# Interface mutations in a minibinder against a Hymenobacter STAS/SEC14 domain-containing protein

The surface covered by the binder on its target, a STAS/SEC14 domain-containing protein from Hymenobacter, consists mainly of a helical stretch and a neighbouring strand. The helical stretch displays aliphatic side chains among polar ones, while the strand presents a glutamate, a phenylalanine and threonines.

Target sequence: MNPSLLRSEELSIDYRSDLNVLLVRWLTDATPSQLRQHYAALLAAAQQVGCTHWLLDVRRRFTPNPETSRWAAEEWMPTALAALHPRPVYIACLLAPLRATQFSPDEAINTAITANLEAVRQAYHFETFTDEGEAMRWLQQF

Starting binder sequence: SREELFERFAPRLVRAAEGLSREQREALVRSSASFFLFLARIFGGEPDEPYSEEEAREVRRRMLDAVEEDARRRAQ

Predicted starting complex, target first:
Amino acid sequence: MNPSLLRSEELSIDYRSDLNVLLVRWLTDATPSQLRQHYAALLAAAQQVGCTHWLLDVRRRFTPNPETSRWAAEEWMPTALAALHPRPVYIACLLAPLRATQFSPDEAINTAITANLEAVRQAYHFETFTDEGEAMRWLQQF
Amino acid sequence: SREELFERFAPRLVRAAEGLSREQREALVRSSASFFLFLARIFGGEPDEPYSEEEAREVRRRMLDAVEEDARRRAQ
Repeated sequence: MNPSLLRSEELSIDYRSDLNVLLVRWLTDATPSQLRQHYAALLAAAQQVGCTHWLLDVRRRFTPNPETSRWAAEEWMPTALAALHPRPVYIACLLAPLRATQFSPDEAINTAITANLEAVRQAYHFETFTDEGEAMRWLQQF
Repeated sequence: SREELFERFAPRLVRAAEGLSREQREALVRSSASFFLFLARIFGGEPDEPYSEEEAREVRRRMLDAVEEDARRRAQ
């Protein structure tokens, strides 16, 4: 198995075969067009190695992309789930601790509940973390 | 504060849980309690330490109680 599946200025994808985790790290902000390409690359990598345990490290993405997020939830995720069926998908999202929030508490609450509800409705598993060790331990439970 | 955040979070969680099966409500509560604790570290003052396991269980219990109470009322 090749430990690196993609490496560019914006995104790296590595497969940890010893842990059965796909490490997807955004290294910088990306345009909406680039993000759509990145999600396609993620699905391709997941299919290539047969891995549905994903660490999505978005700590270095600072620009909100609400239109891309909606597209990912409404179009990309159902497509990905269908392509990976019947494997359950587990996503650990690694977020930067926030010193100055870009969202009000109400916006953050609504975003969180919407994302969790979508995961429940589409039967995939989604959790958020600030600590990579915690995220990896969570993924190892499955 | 964490309690003020909970007071804003729980009603939205209850509304989101409407129409879900019991298994779906439990799953929603589990992930939402985790995210609430994440948000509490961000908005709840100066939480530089992880919440204790006891505190995490209490948040899950309170959220589940609220969601299940609403489900029981709707089933009457």

The binder has 76 residues, and every residue discussed with a higher number belongs to the target. Binder helix 1 lies against target Asp106, Ile109, Asn110 and Ile113. Helix 2 extends from target Val120, Leu117 and Asn116 towards Ala108 and Pro105, and also meets the strand at Glu127, Thr128 and Thr130.

All structures and binding effects described here are computed rather than measured. Each variant is built on and compared with the current lead, the best design up to that point.

## Helix 2 around target Asn116

The Leu28→Gln mutation is predicted to compromise affinity for the target. In the starting design, Leu28 of helix 2 rests against target Asn116, Leu117 and Val120, whereas glutamine only grazes Val120. Binder Ser31 and Phe35 pick up contacts with target Phe126, but these apparently cannot make up for replacing a hydrophobic side chain on a largely nonpolar patch.

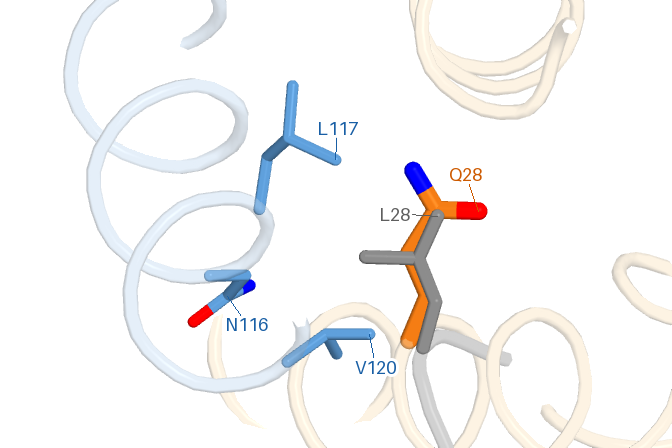
Leu28→Gln, with the old side chain in gray, the new one in orange and target Asn116, Leu117 and Val120 in blue. These views use one predicted model apiece and draw its polar contacts as dashes; a bond that most other predictions lack is treated as absent in the text.

The Ser31→Asp variant, modelled in complex with the target, is seemingly a far weaker binder. Both side chains lie against target Asn116, but aspartate also brings a negative charge close to target Glu127. Repulsion between the carboxylates is the likely cause, and the starting design remains the current lead.

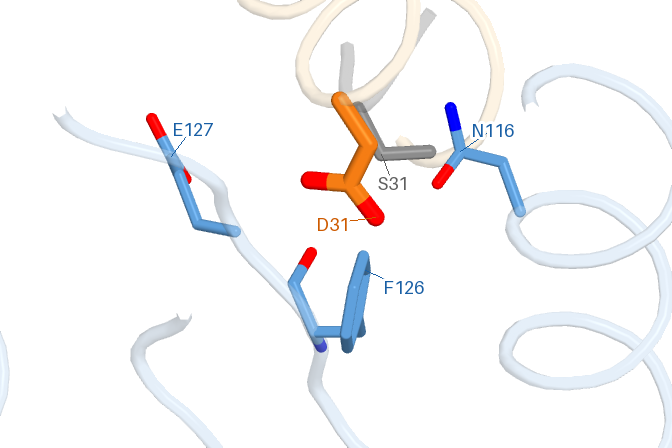
Ser31→Asp beside target Asn116, Phe126 and Glu127.

The binder with Phe35→Ser is predicted to outbind the current lead. The phenylalanine on helix 2 contacts target Ala112 and Thr128, and serine trades that packing for a hydrogen bond to Asn116. A small polar group may fit between the target's helix and strand more comfortably than a bulky ring. Binder Asp48 also gains a hydrogen bond to target Thr130. Ser35 is carried forward.

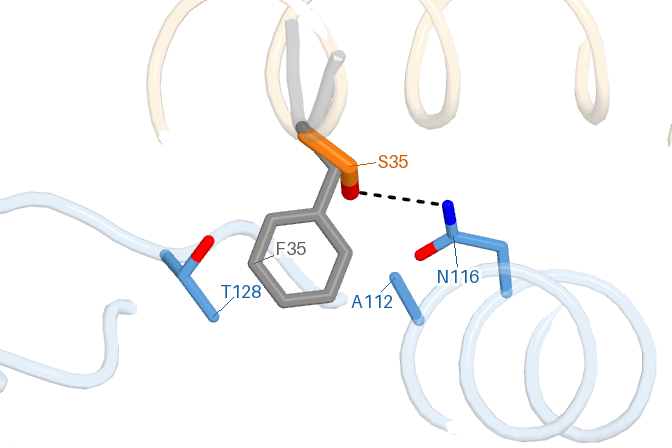
Phe35→Ser among target Ala112, Asn116 and Thr128.

## The target strand and nearby Glu134

The paired Pro50→Asp/Asp70→His mutations are expected to leave affinity about the same. Pro50, in a binder loop, lies against target Glu134, so aspartate puts like charges together. The salt bridge from binder Arg41 to Glu134 and the hydrogen bond from Asp48 to Thr130 are lost, while position 70 in helix 3 has no lasting target contact in either form. The contacts do not explain why these losses are tolerated. Neither mutation is kept.

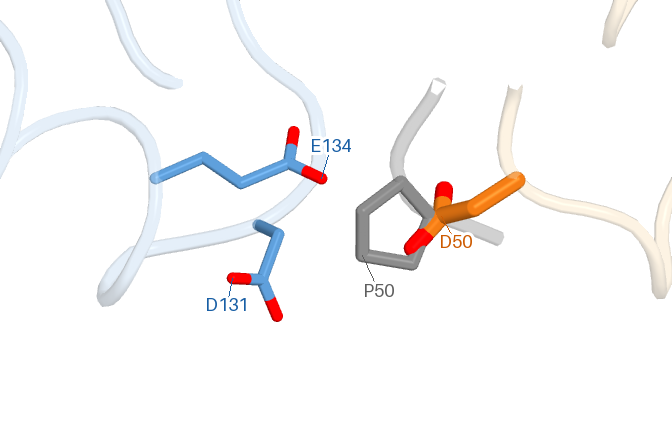
Pro50→Asp near target Asp131 and Glu134.

Modelled with the target, the Ser34→His variant appears to be a stronger binder. Serine at this helix 2 position hydrogen-bonds to target Glu127. Histidine lies across Glu127 and Phe129 and hydrogen-bonds to the backbone of Thr128. A ring that can both pack and bond along the strand plausibly outweighs the loss of the contacts from binder Arg41 to Thr130 and from Ile42 to Pro97. His34 joins Ser35 in the current lead.

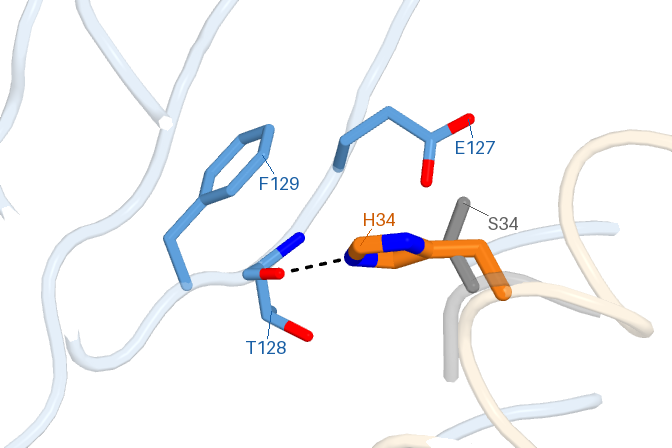
Ser34→His along target Glu127, Thr128 and Phe129.

## The helical face from target Asp106 to Val120

The binder with Arg12→Val matches the current lead in predicted affinity. Arg12 of helix 1 forms a salt bridge with target Asp106, hydrogen-bonds to Asn110 and touches Ile109. Valine gives up the polar interactions and sits against Ile109 and Ile113, so nonpolar packing may compensate. Arg12 is retained.

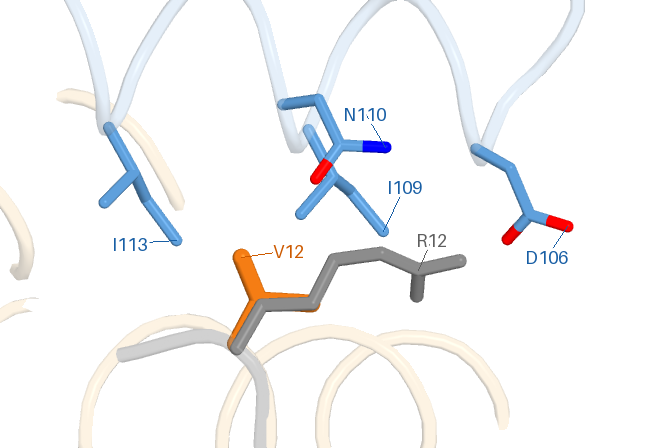
Arg12→Val facing target Asp106, Ile109, Asn110 and Ile113.

The Leu20→Thr/Leu28→Lys mutations severely compromise predicted affinity. Loop residue Leu20 leans on target Leu117, but threonine makes no sustained contact. Lys28 still reaches Leu117 but loses the leucine's contact with Asn116. Exchanging hydrophobic cover around Leu117 for polar and charged groups probably costs more than binder Ser31 recovers through new hydrogen bonds to Asn116 and Glu127. The share of each mutation is unresolved, and both leucines stay.

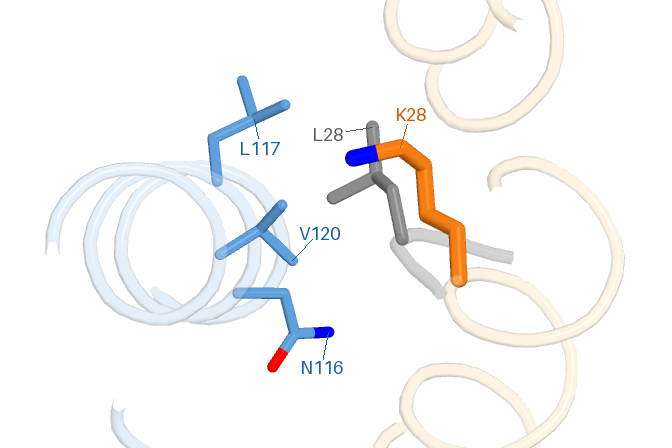
Leu28→Lys with target Asn116, Leu117 and Val120.

The Ala27→Leu variant is seemingly no different as a binder in the modelled complex. Either side chain at this helix 2 position only brushes target Val120, so the added bulk appears to find little to cover. Binder Ile42 regains its contact with target Pro97, but the mutation is not adopted.

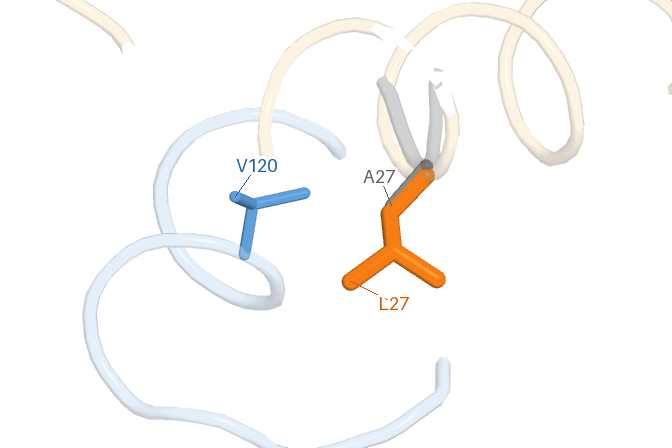
Ala27→Leu near target Val120.

The binder with Gln24→His/Leu28→Gln is predicted to underperform the current lead. His24 on helix 2 preserves the contact with target Val120. Gln28 here keeps the leucine's contacts with Asn116 and Leu117 and adds hydrogen bonds to the backbone of Ile113 and Leu117. Since Leu28→Gln is also unfavorable alone, the cost of burying a polar amide is a plausible explanation, although an effect of His24 cannot be excluded. Neither is carried forward.

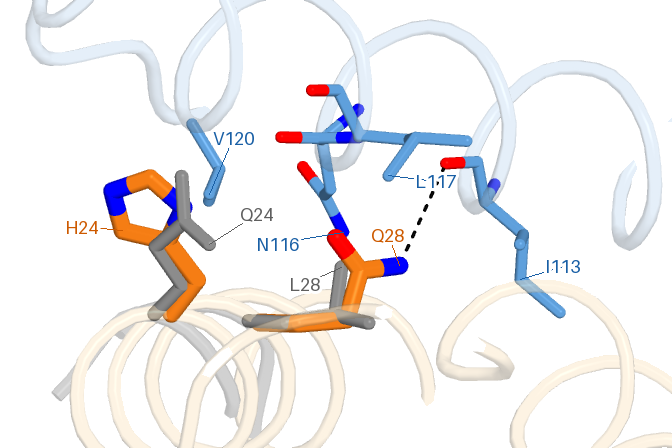
Gln24→His/Leu28→Gln opposite target Ile113, Asn116, Leu117 and Val120.

## The patch around target Leu95 and Thr130

The Phe38→His mutation lowers computed affinity for the target. Phe38 of helix 2 nestles against target Leu95, Phe129 and Thr130, while histidine makes only a glancing contact with Thr130. One helical turn away, binder His34 loses both its hydrogen bond to the Thr128 backbone and its packing with Phe129. The more polar ring may suit this patch poorly and unsettle its neighbour, and Phe38 stays.

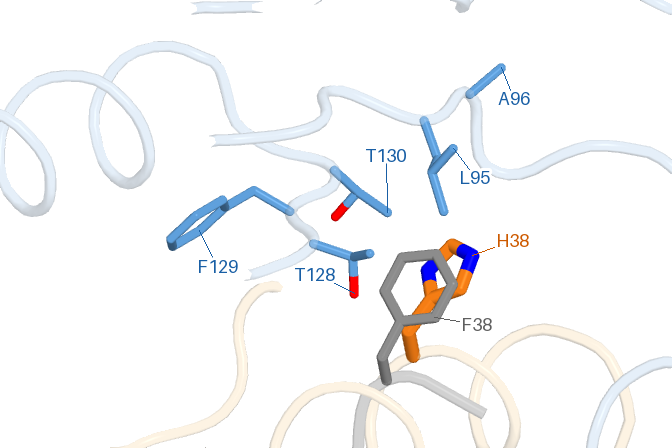
Phe38→His beside target Leu95, Thr128, Phe129 and Thr130.

The Phe38→Ile variant, as modelled, binds about as well as the current lead. Isoleucine also forfeits the ring's packing and merely skims target Thr128 and Thr130. However, His34 keeps its contacts, binder Arg41 hydrogen-bonds to Thr130 and Ile42 meets Pro97. This suggests that lost packing at position 38 does not by itself account for the histidine result. The current lead is unchanged.

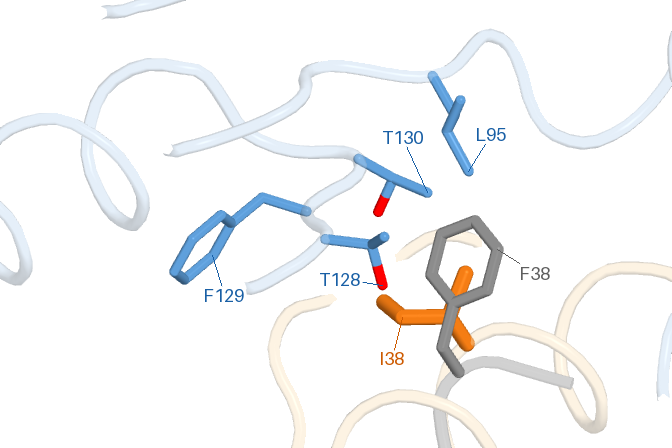
Phe38→Ile with target Leu95, Thr128, Phe129 and Thr130.

## The nonpolar surface around target Ile109 and Ile113

The binder with Leu5→Met is expected to match the current lead. Both side chains reach target Ile109 from helix 1, consistent with an even exchange of similarly sized hydrophobic groups. Leu5 is retained.

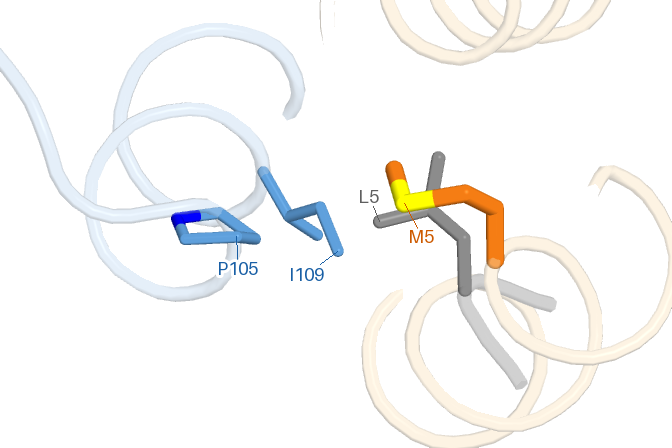
Leu5→Met near target Pro105 and Ile109.

The Leu13→Ala/Leu28→Phe mutations spare predicted affinity. Position 13 in helix 1 is only marginally in contact with target Ile113, before and after. Phe28 maintains packing with Asn116 and Leu117 and extends it to Ile113, while binder Arg12 loses contact with Ile109 and Asn110. Position 28 thus seems to accept a larger hydrophobic residue, though the two mutations could offset each other. Neither is kept.

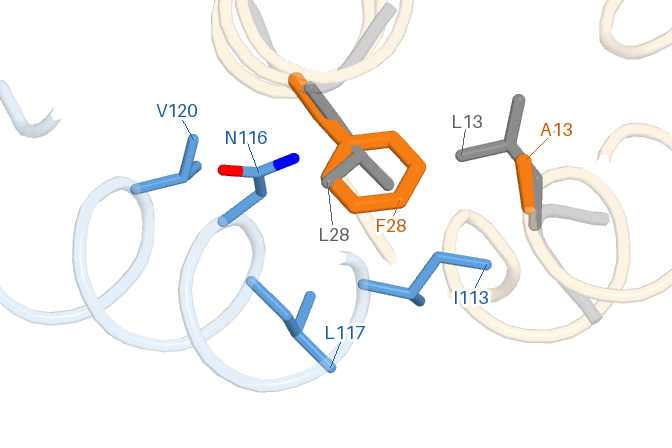
Leu13→Ala/Leu28→Phe facing target Ile113, Asn116, Leu117 and Val120.

In the modelled complex, the Leu39→Ile variant seems neither a stronger nor a weaker binder. Both isomers cover target Ala108 and Ile109 from helix 2, so the change in branching probably matters little. Elsewhere, binder Phe43 gains contact with target Phe103 and Arg12 loses contact with Ile109. Leu39 stays.

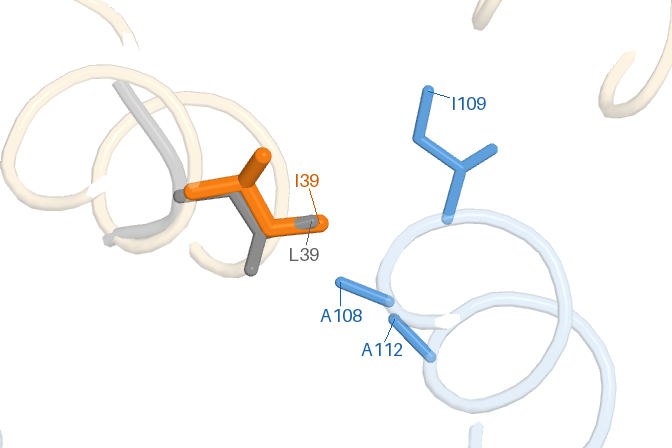
Leu39→Ile beside target Ala108, Ile109 and Ala112.

The binder with Phe43→Asn is computed to be on a par with the current lead. The phenylalanine, late in helix 2, lies over target Ser104, Pro105 and Ala108, whereas asparagine has no persistent partner on the target. The ring's packing may therefore contribute less than its appearance suggests. The mutation is not adopted.

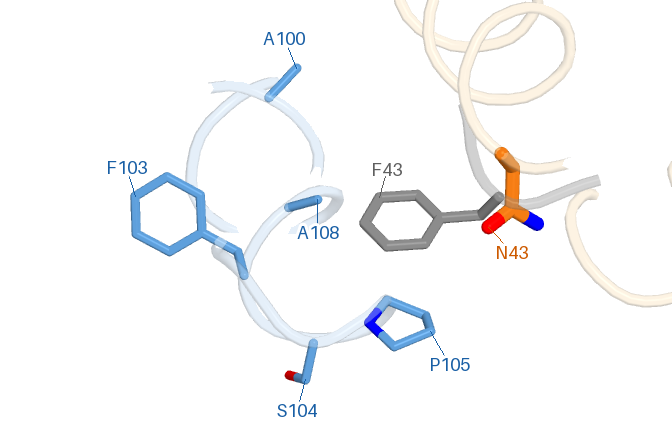
Phe43→Asn near target Phe103, Ser104, Pro105 and Ala108.

The Phe9→Tyr mutation is predicted to preserve affinity. Either ring on helix 1 spans target Ile109 and Ile113, which presumably explains why the added hydroxyl is tolerated. Binder Arg12 loses its packing with Ile109, and Ser32 its hydrogen bond to Asn116, at no evident net cost. Phe9 is retained.

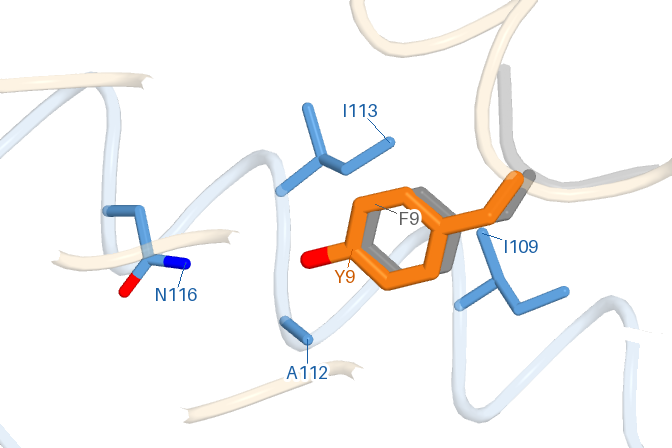
Phe9→Tyr with target Ile109, Ala112, Ile113 and Asn116.

The Phe9→Ile variant, modelled with the target, appears equivalent to the current lead. The smaller side chain holds target Ile109 but no longer reaches Ile113. Packing is gained from binder Arg8 to Ile109 and Ile42 to Pro97, and lost from Arg12 to Asp106 and Phe38 to Leu95. A hydrophobic contact with Ile109 seems sufficient here, with or without a ring. The current lead is unchanged.

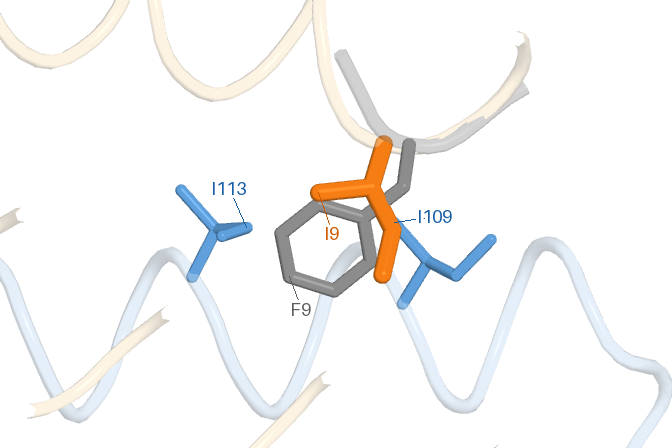
Phe9→Ile opposite target Ile109 and Ile113.

## Helix 2 and the binder loop beside the target strand

The binder with Phe38→Tyr/Pro50→Lys is predicted to match the current lead. Tyrosine keeps the contacts with target Leu95 and Thr130 but not Phe129, and binder Ile42 and Pro47 settle against Pro97. Lys50, like the proline in the current lead, scarcely reaches target Glu134. The opposite charges form no salt bridge, which may be why they bring no evident benefit. Neither mutation is kept.

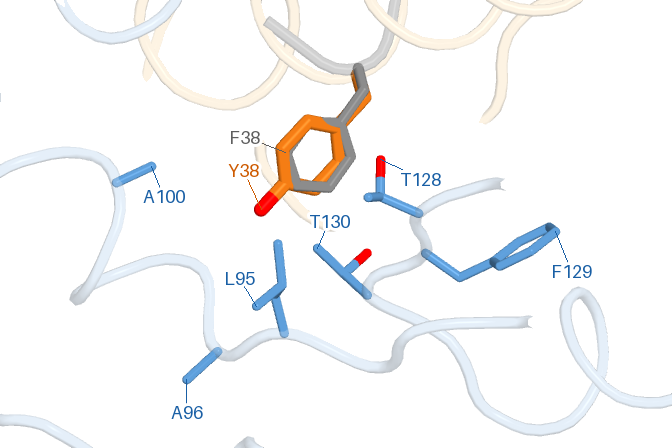
Phe38→Tyr among target Leu95, Thr128, Phe129 and Thr130.

The Phe38→Leu/Pro50→Glu mutations boost predicted affinity for the target. Leu38 rests on target Thr128 in place of Leu95, Phe129 and Thr130. Where proline hardly meets Glu134, Glu50 lies against it and forms a salt bridge with target Arg137. Glutamate is longer than aspartate, which makes no such bridge, and its reach may offset the repulsion from Glu134. Neither mutation is tested alone, so the gain belongs to the pair, and both are carried forward.

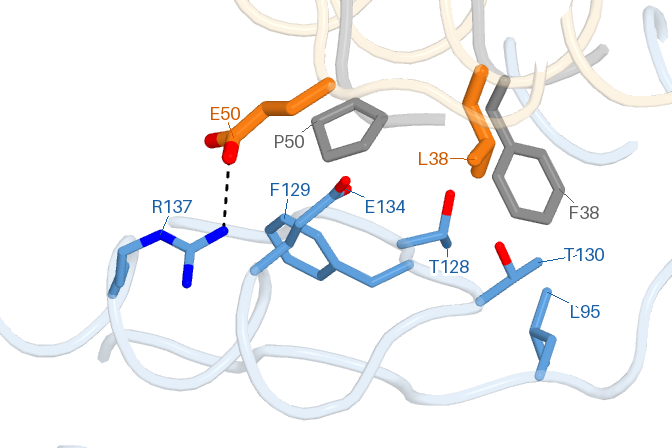
Phe38→Leu/Pro50→Glu with target Leu95, Thr128, Phe129, Thr130, Glu134 and Arg137.

## The interface as a whole

The best design overall carries Ser34→His/Phe35→Ser/Phe38→Leu/Pro50→Glu. It is predicted to bind far better than the starting design, and its interface is modelled with confidence.

Final binder sequence: SREELFERFAPRLVRAAEGLSREQREALVRSSAHSFLLLARIFGGEPDEEYSEEEAREVRRRMLDAVEEDARRRAQ

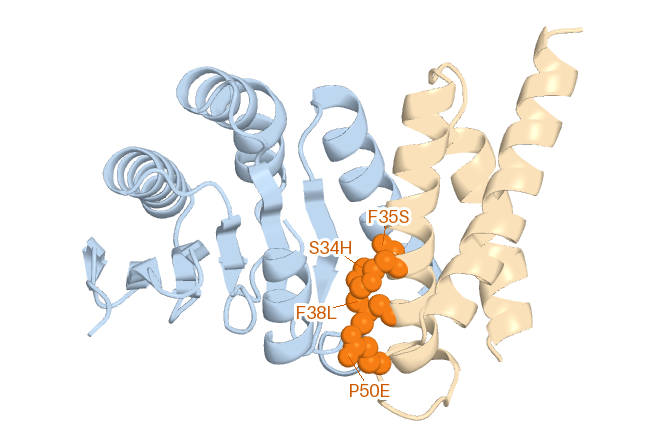
The final complex, with the target in pale blue, the binder in pale orange and the side chains that differ from the start as orange spheres.

On the target's helical face, the predictions favor hydrophobic cover. Binder position 28, over target Leu117, is best kept as leucine or possibly phenylalanine, with Leu20 alongside, although the latter is never varied alone. Positions 5, 9 and 39 surround target Ile109 and accept the hydrophobic replacements tried. Arg12 and Phe43 appear replaceable despite their contacts, and leucine at position 27 adds no predicted benefit.

The predicted gains lie on and beside the target strand. They favor a small polar serine at binder position 35 to hydrogen-bond with Asn116, and histidine at 34 to pack along the strand and bond to the Thr128 backbone. They also favor leucine at 38 together with a glutamate at 50 that reaches Arg137. The changes to avoid, according to the same predictions, are polar or charged replacements for the leucines around target Leu117, histidine at position 38, and aspartate at position 31 next to target Glu127.